A glutamate at the end of a helix stands out on this target, a transcriptional repressor from Synergistota. In the starting complex, arginines and aromatic rings from a nanobody gather around its acidic side chain. All the structures and outcomes described here are computed, and none has been measured.

Target sequence: MSALDRLFTERGVRPTPLRREVLALLYEADRPLTWKEAFARLSPSGVNKVSLYRTFSLLEEKGLVHKVLGADGAWHYCAHPLERPGCPGNHAHFLCLQCGRMTCLVEQAIPTVDLPEGYAVEGKQLLAYGRCPSCSETQG

Starting nanobody: DVQLQASGGGSVQAGGSLRLSCVASQNLTRFYFMGWYRQVPGSQRERVALIPGDLEFIAGSVEGRFTISRDNAKNSIYLQMNNLKPEDSAVYYCRAQRGGDYWGQGTQVTVSS

Computed backbone of the complex, before any changes:
Amino acid sequence: MSALDRLFTERGVRPTPLRREVLALLYEADRPLTWKEAFARLSPSGVNKVSLYRTFSLLEEKGLVHKVLGADGAWHYCAHPLERPGCPGNHAHFLCLQCGRMTCLVEQAIPTVDLPEGYAVEGKQLLAYGRCPSCSETQG
Amino acid sequence: DVQLQASGGGSVQAGGSLRLSCVASQNLTRFYFMGWYRQVPGSQRERVALIPGDLEFIAGSVEGRFTISRDNAKNSIYLQMNNLKPEDSAVYYCRAQRGGDYWGQGTQVTVSS
């Protein structure tokens, strides 16, 4: 059993070609991808929209993928290969409002949030937004 | 500064085997992932295999024939290619990523029928 198939089994996910390909795409990406971007990269192989939506939903539900709501109103998806005990995606992100690209700030951990008793944290995110270096260079 | 050097290519007959090596100038644990890609002239590079952390992803077209592995002590990843077919002929490139893309110079694999 491969390490990937063992990871899927540990999370209660049956391995399929599409599920492997989606996770590989997200590991390969140099930044979080919107659903639209991921679909564009996978559509030449014949994947349909419903199957892709279901796959993203399953992988996110099982903690193999996380999503970040950008200030642009879009969900961005990523899987980070470096191990982090606990919450997936526990690092800050930057969204460029000019070009729309999101960057993982993998060395910027999200601070611990002290909550009143009885609250159960299911997720947290820290998003910075503005202009990336490339877009700032064109601003003059 | 990251440098990647790929080697191990060559000419083989169909059904043969080759083992590609890629040596990085830095410890492999500094990269989010490494992998192998291949390119036939006039086509875009295609993913052959990735190895982020301890995970192994193999493209469907070579599943069962190719395996990817890592040796952190030698700062190297490997692509073992078995049961080679003429359609596997390409220039093979290794890639590493940590905030930016780093590519090796490539090594030619030629499989004759």

Residues are numbered sequentially along each chain, without an antibody scheme. That glutamate is target Glu28, which forms salt bridges with binder Arg47 and Arg95 and a hydrogen bond with binder Tyr37. Nearby, Leu55 and Phe57 of the binder's CDR2 loop cover a hydrophobic patch made of target Ala3, Leu4, Leu7, Leu23, Ala24 and Tyr27. Every swap is made in the binder, on the best design so far, called the template.

The first mutant puts phenylalanine in place of Gln97, in CDR3, and is a better predicted binder. The glutamine rested against target Asp30, while the ring reaches both Asp30 and Glu28. Its broad face may make up for the contacts that binder Phe33 and Arg95 lose with target Glu28. This mutant becomes the template.

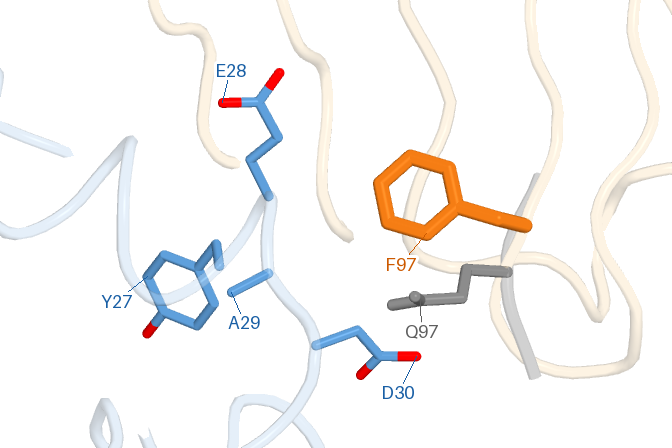
Phenylalanine (new, orange) in place of Gln97 (old, gray), with target Tyr27, Glu28, Ala29 and Asp30 in blue. The close-ups each come from a single predicted structure, whose polar contacts are dashed; the text goes by what most predictions agree on, which may be fewer bonds.

Combining phenylalanine in place of Tyr32, tyrosine in place of Phe33 and valine in place of Phe57 is predicted to impair binding. In CDR1, position 32 gains target Glu83 and position 33 loses target Leu82. Phe57 had spanned target Leu4, Leu23, Ala24 and Tyr27, but the small valine reaches only Ala24. That lost coverage is a plausible cause, though the swaps cannot be separated.

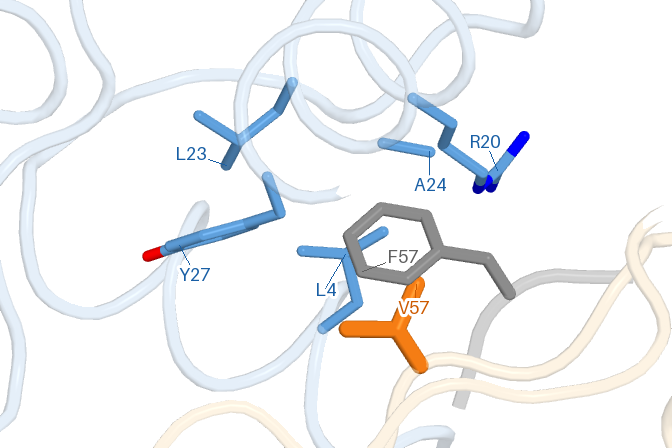
Valine in place of Phe57, with target Leu4, Leu23, Ala24 and Tyr27.

Histidine in place of Tyr32 with arginine in place of Phe33 is predicted to be neutral. Position 32 has no stable partner before or after. The arginine stays against target Tyr27 and Asp30, gives up Leu82 and forms a salt bridge with Asp30, apparently an even trade. The template stays.

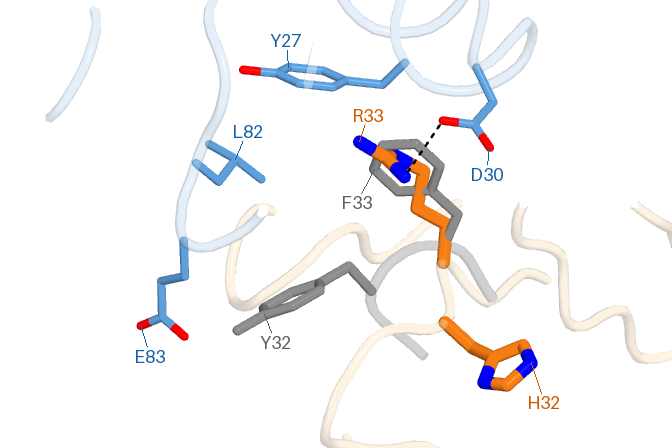
Histidine in place of Tyr32 and arginine in place of Phe33, with target Tyr27, Asp30, Leu82 and Glu83.

A mutant with methionine in place of Tyr32 and isoleucine in place of Leu50 is a poorer predicted binder. The methionine finds no lasting contact, and position 50 shifts from target Glu28 to Ala24. Glu28 regains binder Phe33 and Arg95 but loses Phe97. Isoleucine branches closer to the backbone and may fit less well, although either swap could be responsible.

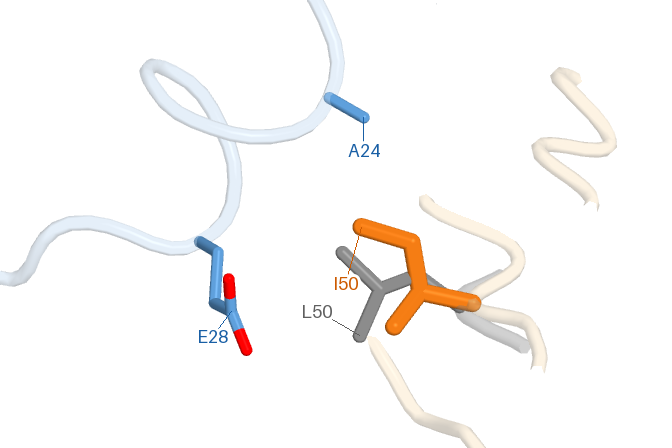
Isoleucine in place of Leu50, with target Ala24 and Glu28.

Leucine in place of Phe97 is predicted to be strongly deleterious. It still touches target Asp30 but no longer Glu28, and binder Arg47 and Leu50 also lose their packing against that glutamate. Binder Tyr32 and Phe33 pick up contacts without rescuing the design. Hydrophobicity alone seems insufficient at position 97.

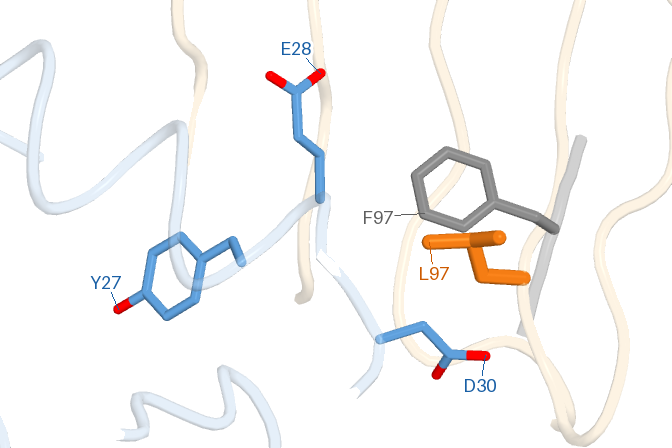
Leucine in place of Phe97, with target Tyr27, Glu28 and Asp30.

With valine in place of Phe97, the nanobody is a far poorer predicted binder. It has no reliable placement on the target, so its contacts cannot be read. Valine is presumably too short to stand in for a ring lying across target Glu28 and Asp30.

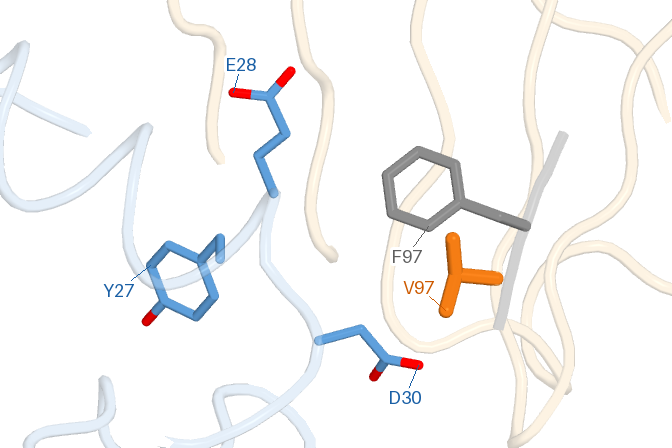
Valine in place of Phe97, with target Tyr27, Glu28 and Asp30.

Tyrosine in place of Asp54 together with tryptophan in place of Leu55 is predicted to be very damaging. Asp54 only grazed target Ala3, whereas Leu55 nestled among target Ala3, Leu4, Leu7, Tyr27 and Leu82. The mutant's binding geometry is uncertain. Tryptophan may be too bulky for that space, but the tyrosine could contribute too.

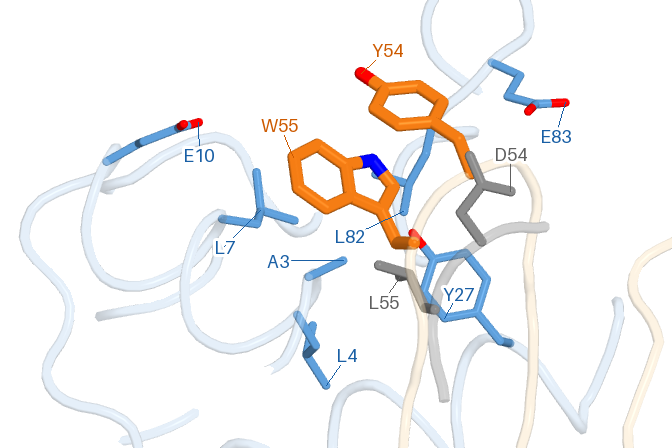
Tyrosine in place of Asp54 and tryptophan in place of Leu55, with target Ala3, Leu4, Leu7, Tyr27 and Leu82.

On its own, arginine in place of Phe33 is predicted to be tolerated, with no real gain. It loses target Leu82 but adds a salt bridge to Asp30 and a hydrogen bond to the Tyr27 backbone. Binder Arg95 pairs with target Glu28 again, and the backbone of binder Gly99 bonds to target Asp30. Polar groups must shed water to pair up, which may cancel the benefit. The swap is not kept.

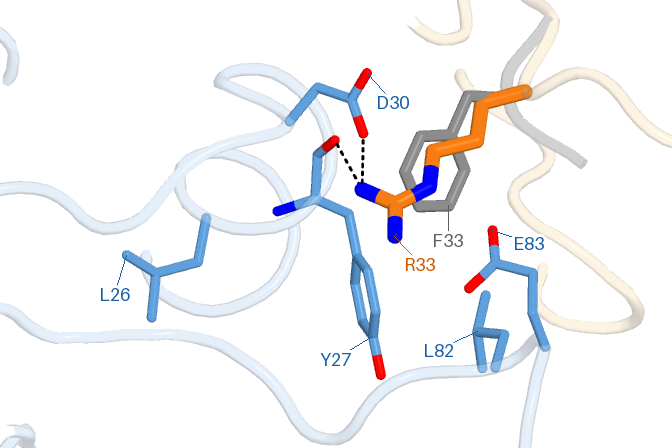
Arginine in place of Phe33, with target Tyr27, Asp30 and Leu82.

Lysine in place of Arg95 is predicted to impair binding sharply. Either side chain only brushes target Glu28 here, so the direct contacts do not explain the drop. Elsewhere, binder Leu50 loses target Glu28 and binder Leu55 loses target Tyr27, suggesting that the arginine helps position the interface.

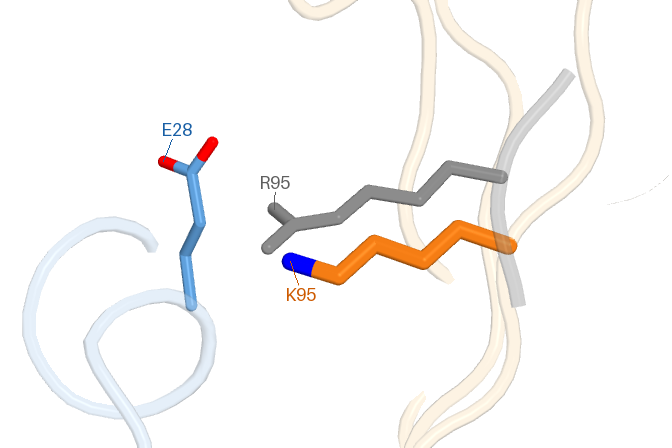
Lysine in place of Arg95, with target Glu28.

Alanine in place of Leu55 gives a much poorer predicted binder. No dependable complex emerges. A lone methyl group probably cannot fill the space that leucine occupied between target Leu4, Leu7 and Tyr27.

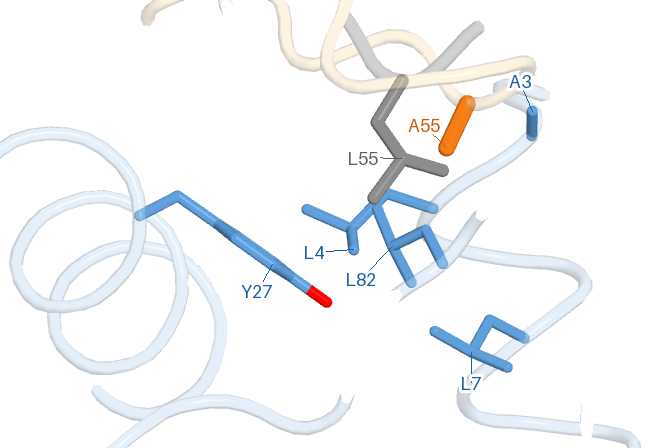
Alanine in place of Leu55, with target Ala3, Leu4, Leu7, Tyr27 and Leu82.

Phenylalanine in place of Leu55 is predicted to be highly deleterious. The nanobody's position is again unresolved. With both smaller and larger hydrophobic residues faring badly, the patch around target Leu4 and Leu7 appears to select for leucine's shape.

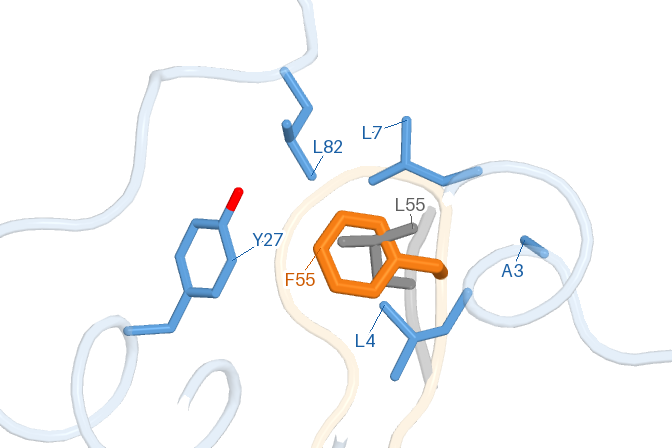
Phenylalanine in place of Leu55, with target Ala3, Leu4, Leu7, Tyr27 and Leu82.

Asparagine in place of Tyr32 plus alanine in place of Pro52 is predicted to improve binding. Where the tyrosine had no steady partner, the asparagine's amide hydrogen-bonds to target Asp30. The alanine keeps proline's contact with target Tyr27, while target Glu28 loses binder Phe97 and regains Phe33 and Arg95. The new bond or a less constrained CDR2 backbone could explain the gain, and both swaps enter the template.

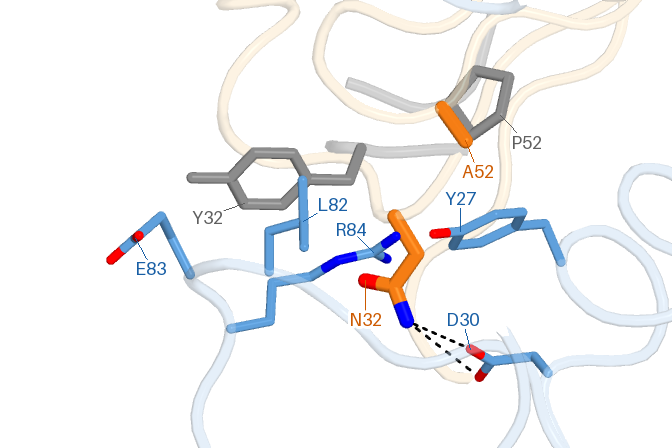
Asparagine in place of Tyr32 and alanine in place of Pro52, with target Tyr27, Asp30, Leu82 and Glu83.

Tyrosine in place of Ile58 is predicted to be neutral. Neither residue engages the target consistently, which probably explains the indifference, although binder Ala52 slips away from target Tyr27. The template keeps its isoleucine.

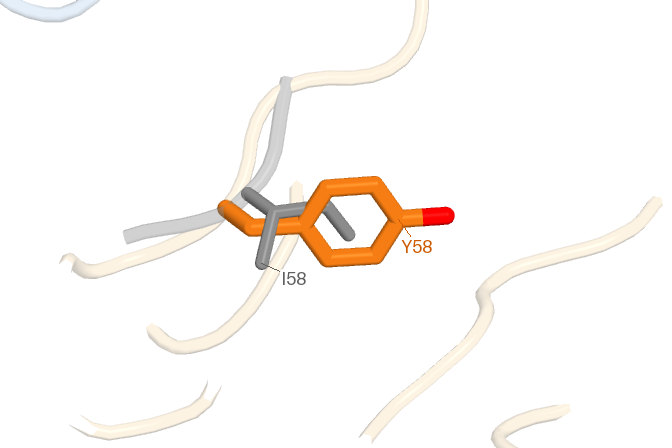
Tyrosine in place of Ile58, with no target residue near enough to draw.

On the current template, phenylalanine in place of Leu55 is predicted to be severely damaging. The leucine lay against target Ala3, Leu4, Leu7 and Tyr27, and the mutant cannot be placed with confidence. The changes at binder positions 32 and 52 do not seem to have made room for a ring.

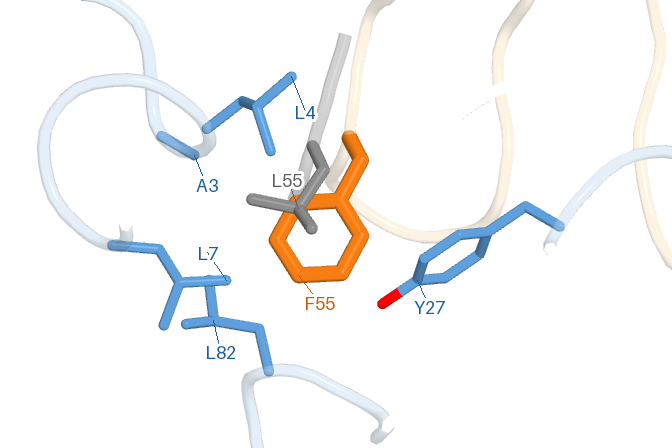
Phenylalanine in place of Leu55, beside target Ala3, Leu4, Leu7 and Tyr27.

Pairing tyrosine in place of Phe57 with serine in place of Arg95 yields a far poorer predicted binder. Its arrangement on the target is too uncertain to give contacts. Tyrosine would bring a hydroxyl toward the hydrophobic surface around target Leu4 and Leu23, and serine cannot reproduce arginine's salt bridge to target Glu28. Either or both may matter.

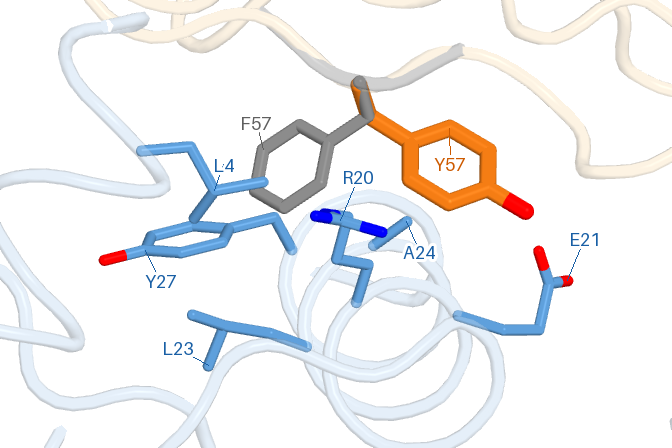
Tyrosine in place of Phe57, laid onto the template's pose, with target Leu4, Leu23, Ala24 and Tyr27.

Lysine in place of Phe33, valine in place of Met34 and asparagine in place of Gly100 are together predicted to be advantageous. Phe33 touched target Glu28, whereas the lysine lies along target Tyr27 and forms a salt bridge with Asp30. Positions 34 and 100 have no stable target contact before or after.

Binder Asn32 and Ala52 now meet target Leu82, and binder Phe97 returns to target Glu28, while the Asn32 hydrogen bond and Arg95 salt bridge disappear. Lysine suits an aromatic ring beside an acid, but arginine formed a similar bridge without benefit, so the other swaps may help indirectly. All three join the template.

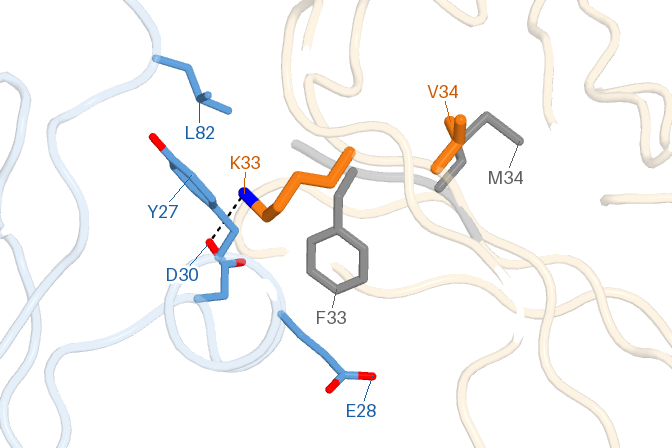
Lysine in place of Phe33 and valine in place of Met34, with target Tyr27, Glu28, Asp30 and Leu82.

Tyrosine in place of Asn32 with isoleucine in place of Lys33 is predicted to impair binding greatly. The tyrosine reaches target Tyr27 and Glu83 and hydrogen-bonds to the Leu82 backbone. The isoleucine, however, only skims target Tyr27 and cannot form the Asp30 salt bridge. Binder Gly99 also loses its bond to Asp30, and binder Phe97 leaves target Glu28. These losses probably outweigh the tyrosine's new contacts.

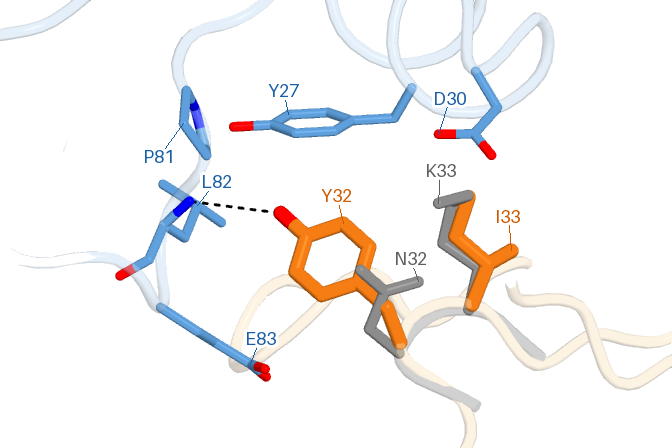
Tyrosine in place of Asn32 and isoleucine in place of Lys33, with target Tyr27, Asp30, Leu82 and Glu83.

The best design overall carries Asn32, Lys33, Val34, Ala52, Phe97 and Asn100. It is a far better predicted binder than the starting nanobody, and its interface is modelled with confidence.

Final sequence: DVQLQASGGGSVQAGGSLRLSCVASQNLTRFNKVGWYRQVPGSQRERVALIAGDLEFIAGSVEGRFTISRDNAKNSIYLQMNNLKPEDSAVYYCRAFRGNDYWGQGTQVTVSS

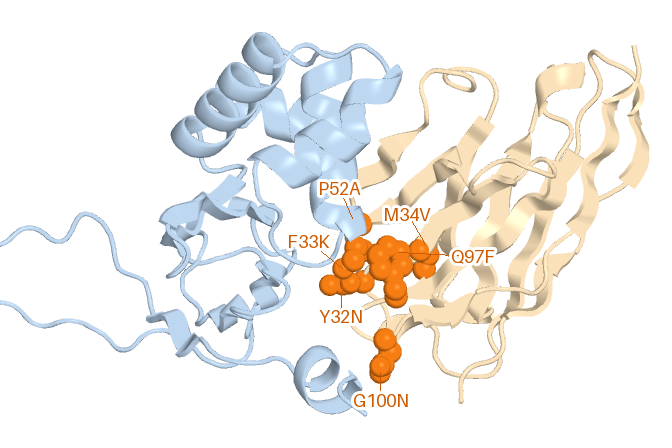
The whole final complex, with the target in pale blue, the binder in pale orange and side chains that differ from the start as orange spheres.

On this target, the predictions favor a closely fitted hydrophobic contact next to a set of partners for acidic residues. The patch around target Leu4, Leu7 and Tyr27 prefers leucine at binder position 55, accompanied by phenylalanine at 57, though the latter was only changed alongside other swaps. Target Glu28 and Asp30 favor an aromatic ring at binder position 97, and arginine is preferred at 95 even without a lasting salt bridge.

Around these, binder Tyr37, Arg47 and Leu50 hold target Glu28, binder Lys33 and the Gly99 backbone meet target Asp30, and binder Arg98 pairs with target Glu83. The predictions argue against shrinking or enlarging Leu55, replacing the ring at 97 with an aliphatic side chain, or treating lysine as equivalent to Arg95. They also caution against assuming that an added salt bridge or hydrogen bond is a gain in itself.